The surface this minibinder covered on its target, a transposase family protein from Cyanophyceae, was mostly helical. Aromatic and aliphatic side chains made up much of it, with acidic and basic residues set among them. All the structures here were generated by computer, and each effect on binding was predicted from those models rather than measured.

The target sequence: MTYEQVKSLKSEDFKRLCGVRPDTFNEMLEVVRSLHRTKQKTGRPGKLSLEDQLLMTLEYWREYRTYFHIGQSWGVNESTAYRIIRKIEDTLTKSAYLLFFG

The starting binder, 88 residues long: HKSRSLAFFFAVLKLLIRRARDDIDSREEREEAARFARILRPVFESREELRRAYRIALEGLERAAKGPDREALEETLAAVERLERAAE

The predicted pose of the binder on its target:
């Protein structure tokens, strides 16, 4: 389920599908955007937006699915799903640290 | 930077527990999750609403760093999730 499909849901429905309220999602997204803007190697990839990468990670957390299953659901290879999810997790962890010590 | 919501910090605790669980056979990954949790102590202990959940998460991660126990990490995750719901 992509961000375009969920972005207009009521808060309670958004939380039911994604595991977090829209405000929390937007907070996480802002972190992801700020830490990955300077890391762009080329133009925008033809794949998943940062919003969709965050949703994929939330789905992984909430659904107890394998990286293979997530990859099938999102139309990416298992290894690609793994890399995306690990990137997002590392970003959120570093942001919590930087918030306190930064 | 704006202050982060309670839900954001609960998400950080849960992701650390999941990392240790999802790579349960890797001692390095279990130890790294515990290390991150220790580094974040001032962040979590400065917020009274997070303190109990943090201490439960840290205890579970420290245990996992000493030896792989997937079921203990599942129990840790469930306990943090219960505290998160209670804080809603």
């Amino acid at each position: 389920m992509t961000y375009e499909q969920v972005k207009s849901l009521k808060s309670e429905d958004f939380k039911r599908l994604c595991g977090v309220r829209p405000d929390t999602f937007n907070e996480m997204l802002e972190v992801v955007r700020s830490l990955h803007r300077t890391k762009q190697k080329t133009g925008r990839p033809g794949k998943l937006s940062l919003e969709d990468q965050l949703l994929m990670t939330l789905e992984y957390w909430r659904e107890y699915r394998t990286y293979f299953h997530i990859g099938q659901s999102w139309g990416v290879n298992e290894s690609t799903a793994y890399r995306i999810i690990r990137k997002i997790e590392d970003t959120l962890t570093k942001s919590a640290y930087l918030l306190f010590f930064g | 930077h704006k202050s982060r919501s309670l839900a954001f910090f609960f998400a950080v605790l849960k992701l650390l527990i999941r990392r240790a669980r999802d790579d349960i056979d890797s001692r390095e990954e279990r130890e790294e999750a515990a290390r991150f949790a220790r580094i974040l102590r001032p962040v979590f202990e400065s917020r009274e609403e997070l303190r109990r959940a943090y201490r439960i998460a840290l205890e579970g991660l420290e245990r996992a760093a000493k030896g792989p126990d997937r079921e203990a990490l599942e129990e840790t995750l469930a306990a943090v999730e219960r505290l998160e719901r209670a804080a809603e």

The binder met the target mainly through its first two helices and the loop leading into them. Each mutant was made from, and compared with, the best design at that point, called the template.

The first mutant carried L15->M, in the binder's first helix, where the leucine rested against target residues W61, E89 and L92. For binding to the target, the change was predicted to be detrimental, and the starting design remained the template. The mutant could not be placed on the target with confidence, so there were no new contacts to inspect. Methionine is about as large as leucine but unbranched and more flexible, and it may have filled this space less snugly.

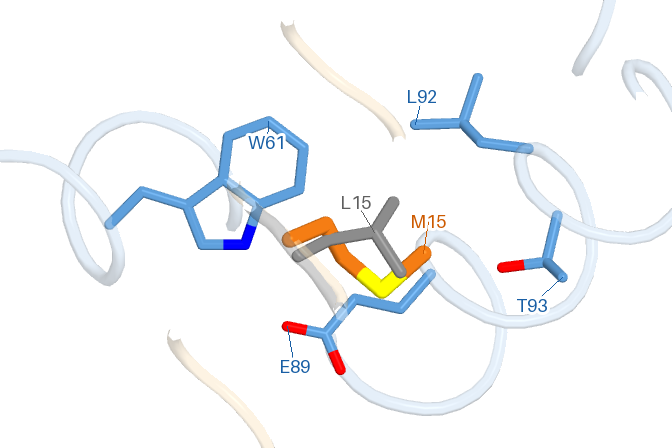
L15->M beside target residues W61, E89, L92 and T93, with the old side chain in gray, the new one in orange and the target's residues in blue. These views use one predicted model apiece and draw its polar contacts as dashes; the text counts only contacts that most of the models share.

R4->L replaced an arginine in the binder's opening loop that lay against target L99. What followed was an enhancement of predicted binding, and this mutant became the template. The leucine kept the contact with L99 and also touched target E27. A compact nonpolar side chain was probably a better neighbor for L99 than a long, charged one.

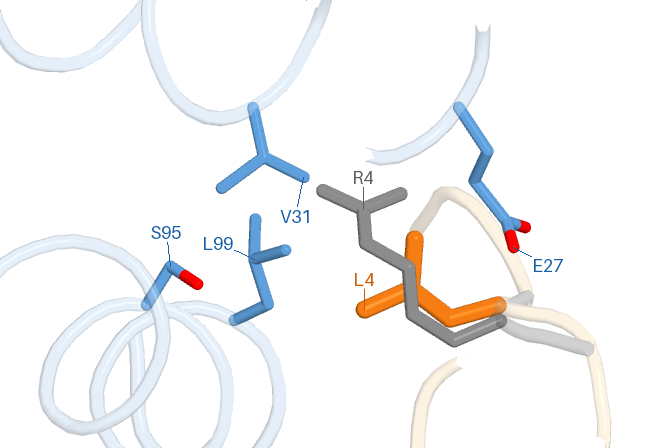
R4->L with target residues E27, V31, S95 and L99.

F8->Y added a hydroxyl to a ring on the first helix that sat among target M28, V31, L92 and A96. The modelling suggested that this rendered the binder far more potent, and Y8 joined L4 in the template. The ring stayed against M28, V31 and L92, exchanged A96 for target E27, and formed a hydrogen bond to the backbone of L92. Next door, binder F9 picked up A96. The likely advantage was that tyrosine preserved most of the hydrophobic fit while adding a polar anchor.

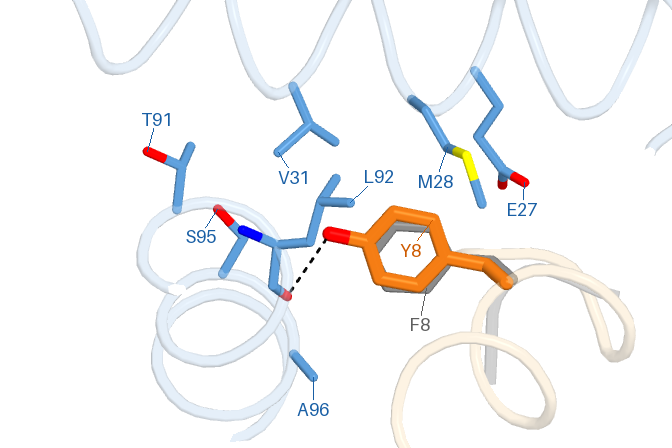
F8->Y among target residues E27, M28, V31, L92 and A96.

Further along that helix, R21->V altered an arginine that leaned on target Y64. Swapping in valine left a much weaker binder in the prediction, so the arginine stayed. Valine found no lasting contact with the target, and a new hydrogen bond from binder Y8 to target S95 did not make up the difference. Arginine can lay its long chain and flat tip along an aromatic ring, and valine was presumably too short to reach.

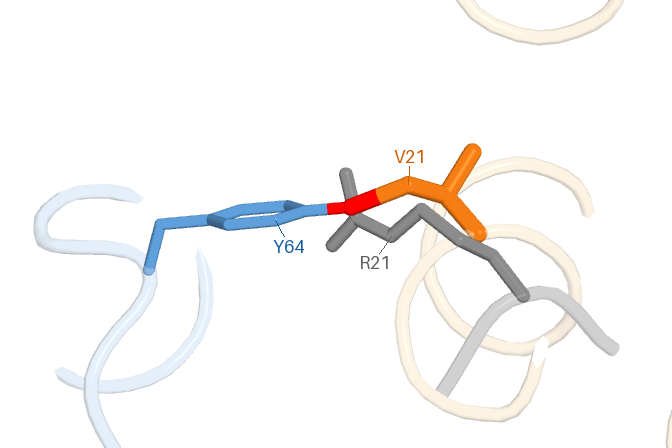
R21->V near target Y64.

R19->I changed a first-helix arginine that formed salt bridges with target E89 and D90 while lying against the similarly charged target R86. The binder bearing it was predicted to underperform the template by a wide margin and was set aside. No reliable bound arrangement emerged. Isoleucine cannot pair with acids, and that loss plausibly outweighed any relief from separating positive charges.

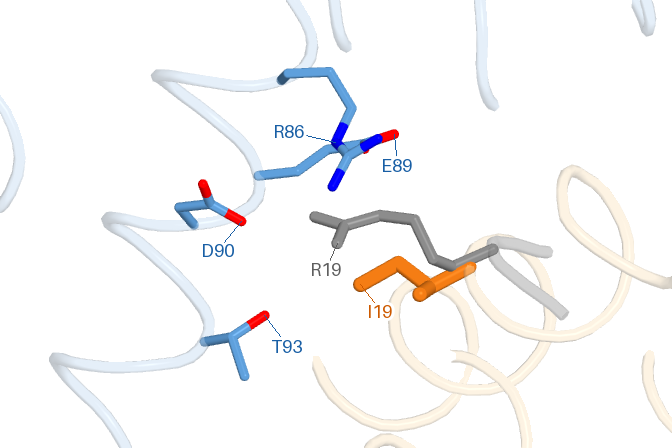
R19->I with target residues R86, E89, D90 and T93.

In the binder's second helix, L40->I reshaped a side chain nestled against target A96 and Y97. The change was computed to be strongly detrimental to binding, and the template kept its leucine. Isoleucine only grazed Y97 and no longer met A96. Elsewhere, binder S46 lost target F100, while binder L15 gained target T93. Leucine and isoleucine are isomers, so shape was the probable cause: branching next to the backbone leaves less bulk at the far end, where the target lay.

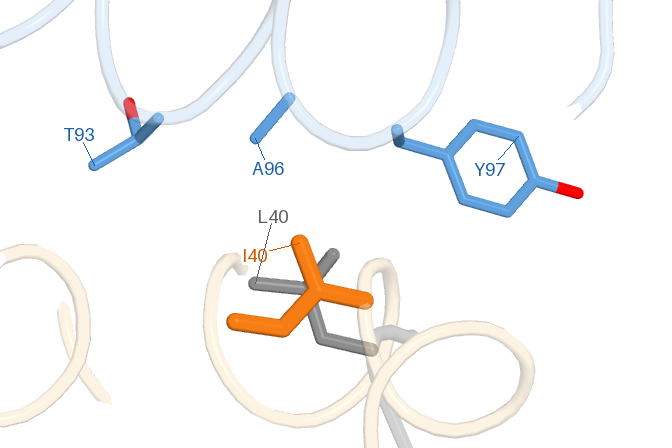
L40->I with target residues T93, A96 and Y97.

L40->V put a smaller residue in place of the same leucine, against A96 and Y97. The result was an impairment of predicted binding, and the change was dropped. Valine, too, merely brushed Y97, although binder Y8 gained a hydrogen bond to target S95 and binder L15 reached target T93. Poor reach again seemed the explanation. The smaller penalty than with isoleucine may reflect the survival of the contact between binder S46 and target F100.

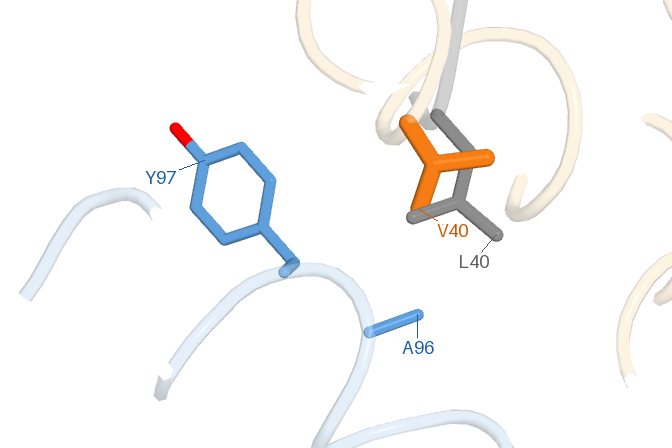
L40->V with target residues A96 and Y97.

A7->L enlarged a small residue near the start of the first helix, where alanine touched target T24. Relative to the template, this appeared to make the modelled binder far less potent, and A7 was retained. The mutant had no trustworthy position on the target. One reading is that the gap beside T24 had room for a methyl group and little more.

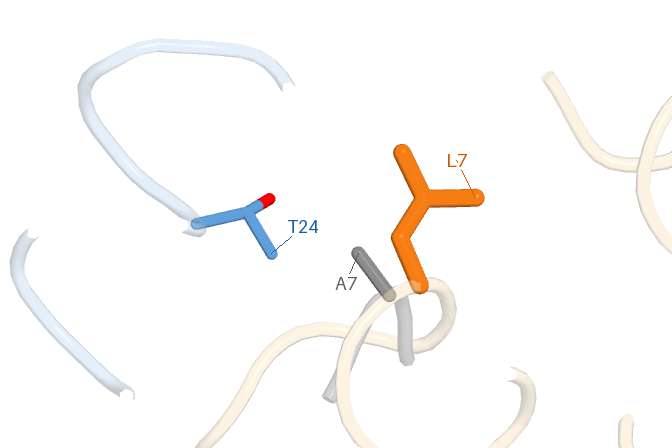
A7->L next to target T24.

L4->I returned to the opening loop, where leucine now contacted target E27 and L99. Putting in isoleucine was expected to leave a weaker binder, so L4 stayed. The new side chain held on to L99 but lost E27, and binder Y8 also gave up E27 while gaining target A96. Moving the branch point may have loosened the fit around E27 for both binder residues.

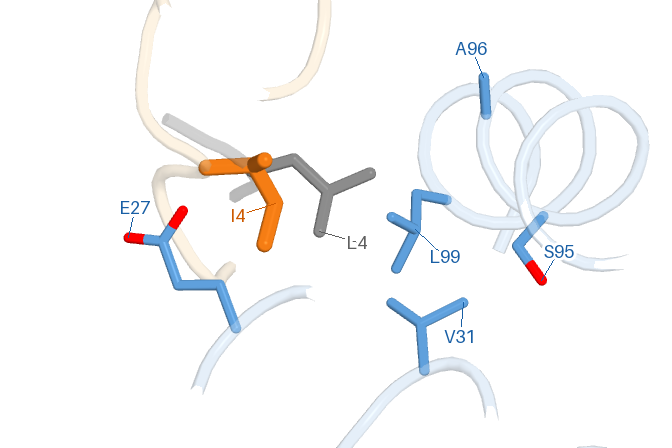
L4->I with target residues E27, V31, S95, A96 and L99.

R21->I offered another substitute for the binder arginine that rested on target Y64. This mutant fell far short of the template in predicted binding and was not kept. Like valine, isoleucine had no stable hold on the target. Binder Y8 gained a hydrogen bond to target S95, binder D22 settled against target Y60, and binder L16 took over from F36 at target T93. Together, the two substitutions suggested that a short hydrophobic group could not stand in for arginine's length or charge.

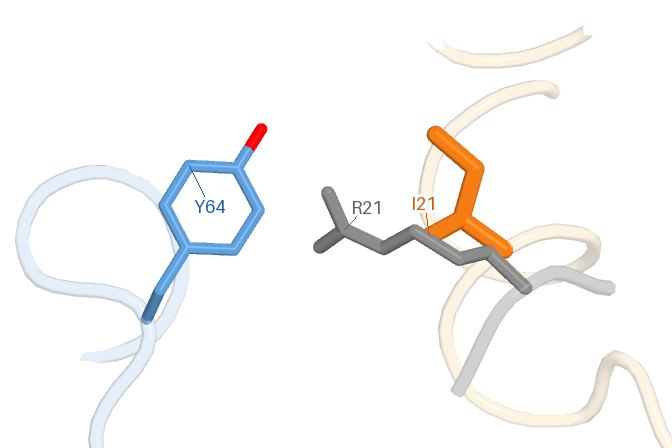
R21->I near target Y64.

S5->K changed a loop serine that hydrogen bonded to target E27 through both its backbone and its side chain. For target binding, the change was predicted to be highly detrimental, and the serine remained. The models gave no dependable picture of the complex. Lysine can pair with glutamate in principle, but its charge sits at the end of a long chain, which probably could not reproduce serine's close grip.

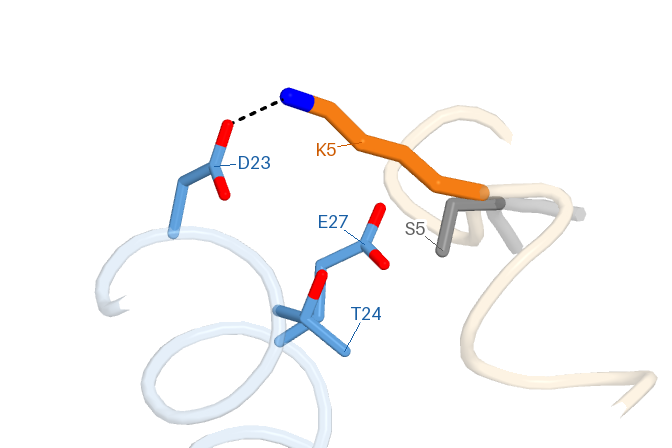
S5->K with target residues D23, T24 and E27.

V43->F placed an aromatic ring in the second helix, where valine sat against target F100. A severe impairment followed in computed binding, leaving the template unchanged. With no convincing placement of the mutant, the cause could only be inferred: the ring may have been too bulky for a space that valine already filled.

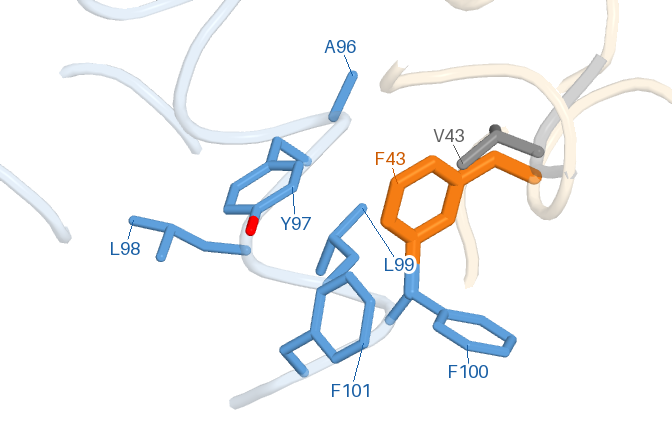
V43->F with target residues A96 through F101.

At the binder's C terminus, E88->D shortened a glutamate that made a salt bridge with target K15. The prediction was for a less potent binder, and the template kept E88. Aspartate still formed the bridge, and binder L15 gained a contact with target L92, so the contacts did not explain the decline.

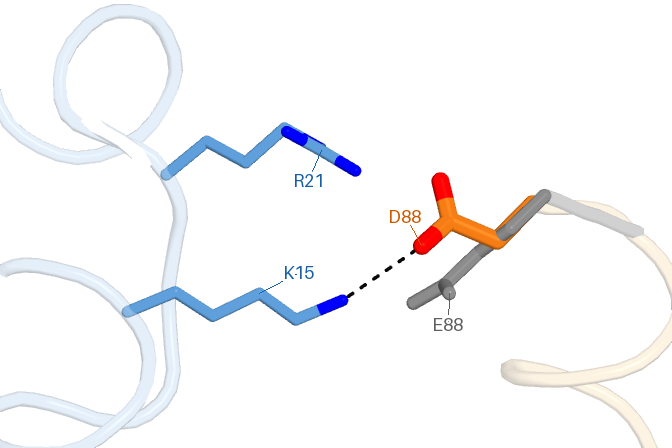
E88->D with target residues K15 and R21.

R19->H revisited the binder arginine that lay beside target R86 and paired with target E89 and D90. Swapping in histidine gave a much weaker predicted binder, and R19 stayed. Its position on the target was uncertain. Histidine is shorter and mostly uncharged at neutral pH, so, like isoleucine, it was probably unable to sustain the salt bridges.

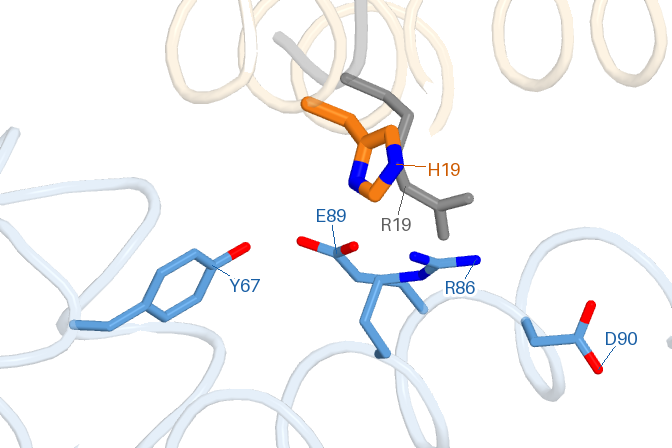
R19->H with target residues Y67, R86, E89 and D90.

E88->R reversed the charge of the terminal residue paired with target K15. The binder bearing it was computed to underperform the template badly and went no further. Arginine made no persistent contact with the target. An attraction to K15 had likely become a repulsion, which would fit a larger penalty than aspartate incurred.

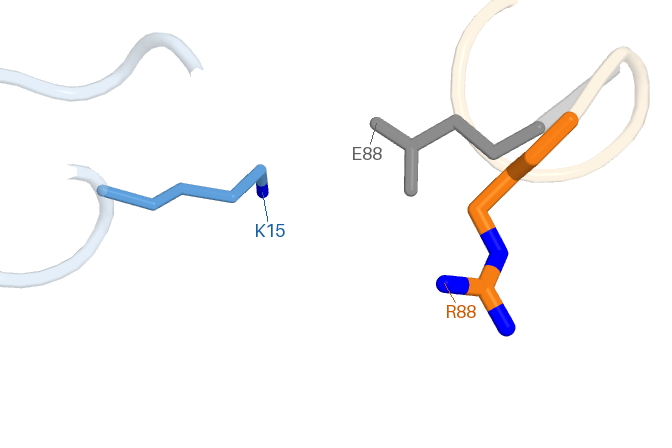
E88->R near target K15.

V43->W exchanged the binder valine touching target F100 for tryptophan. The modelled effect on binding was strongly detrimental, and valine was kept. As with phenylalanine, no bound structure could be assigned with confidence, strengthening the suspicion that large rings crowded this part of the interface.

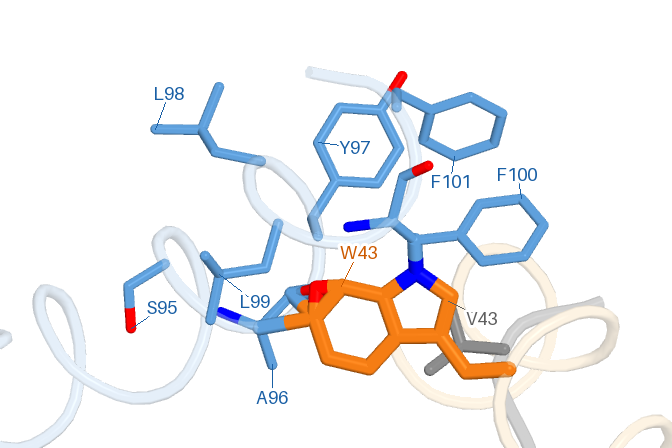
V43->W with target residues S95 through F101.

F9->Y added a hydroxyl to the first-helix phenylalanine that lay against target A96. What followed was a large enhancement of predicted binding, and Y9 entered the template alongside L4 and Y8. Tyrosine touched A96 just as phenylalanine had, with no new hydrogen bond to the target, so the contacts left the gain unexplained. A polar tip may have suited a partly exposed ring, but that was conjecture.

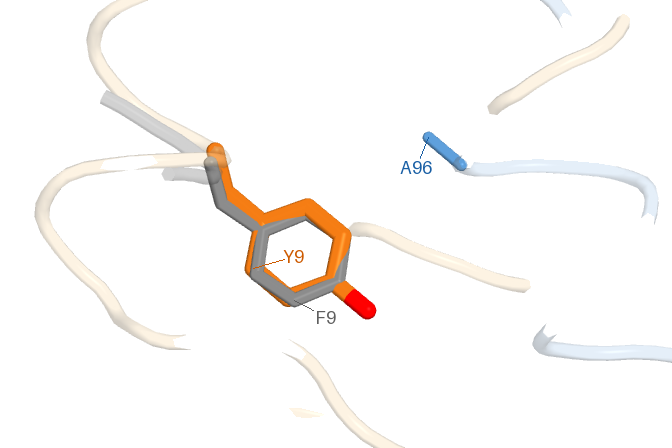
F9->Y beside target A96.

V43->L lengthened the binder valine at target F100 by one carbon. In the prediction, this rendered the binder less potent than the template, and it was not adopted. Leucine kept F100 and reached target A96, but binder Y9 and L40 both lost their own contacts with A96. It seemed to have displaced its neighbors, a milder form of the crowding suspected for the aromatic residues.

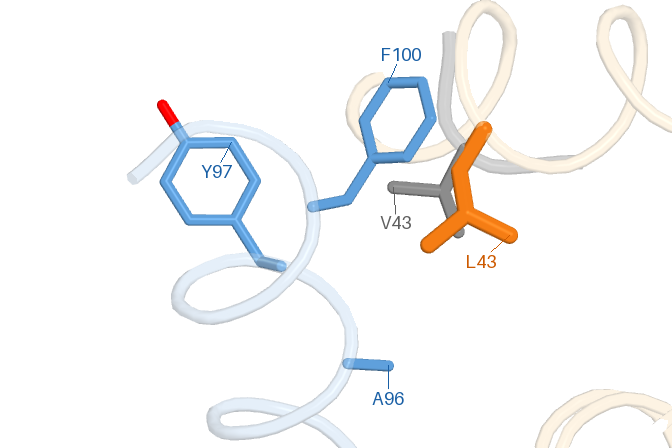
V43->L with target residues A96, Y97 and F100.

The best design overall carried R4->L + F8->Y + F9->Y. It was predicted to bind far better than the starting design, and its interface was modelled with confidence.

Its sequence: HKSLSLAYYFAVLKLLIRRARDDIDSREEREEAARFARILRPVFESREELRRAYRIALEGLERAAKGPDREALEETLAAVERLERAAE

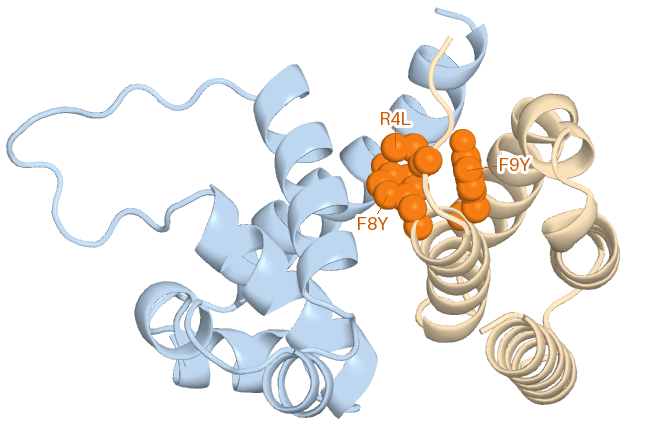
The whole final complex, with the target in pale blue, the binder in pale orange and the side chains changed by R4->L + F8->Y + F9->Y as orange spheres.

For this target, the predictions favored a closely fitted hydrophobic face with well-placed polar groups. Near the binder's N terminus, that meant leucine at position 4 against target E27 and L99, and serine at 5 to hydrogen bond with E27. Tyrosine was preferred to phenylalanine both at 8, where it lay among target M28, V31 and L92 and bonded to the L92 backbone, and at 9, beside target A96. Size and shape mattered along the rest of the face: alanine at 7 by target T24, leucine at 15 by target W61 and E89, leucine at 40 on target A96 and Y97, and valine at 43 on target F100.

Among the charged positions, the predictions favored arginine at 19 for target E89 and D90, and glutamate at 88 for target K15. Arginine was also preferred at 21, although its contact with target Y64 was absent from the final model. They argued against extra bulk at 5, 7 or 43, methionine at 15, branching next to the backbone at 4, 21 or 40, losing the positive charge at 19, and shortening the acid or reversing its charge at 88.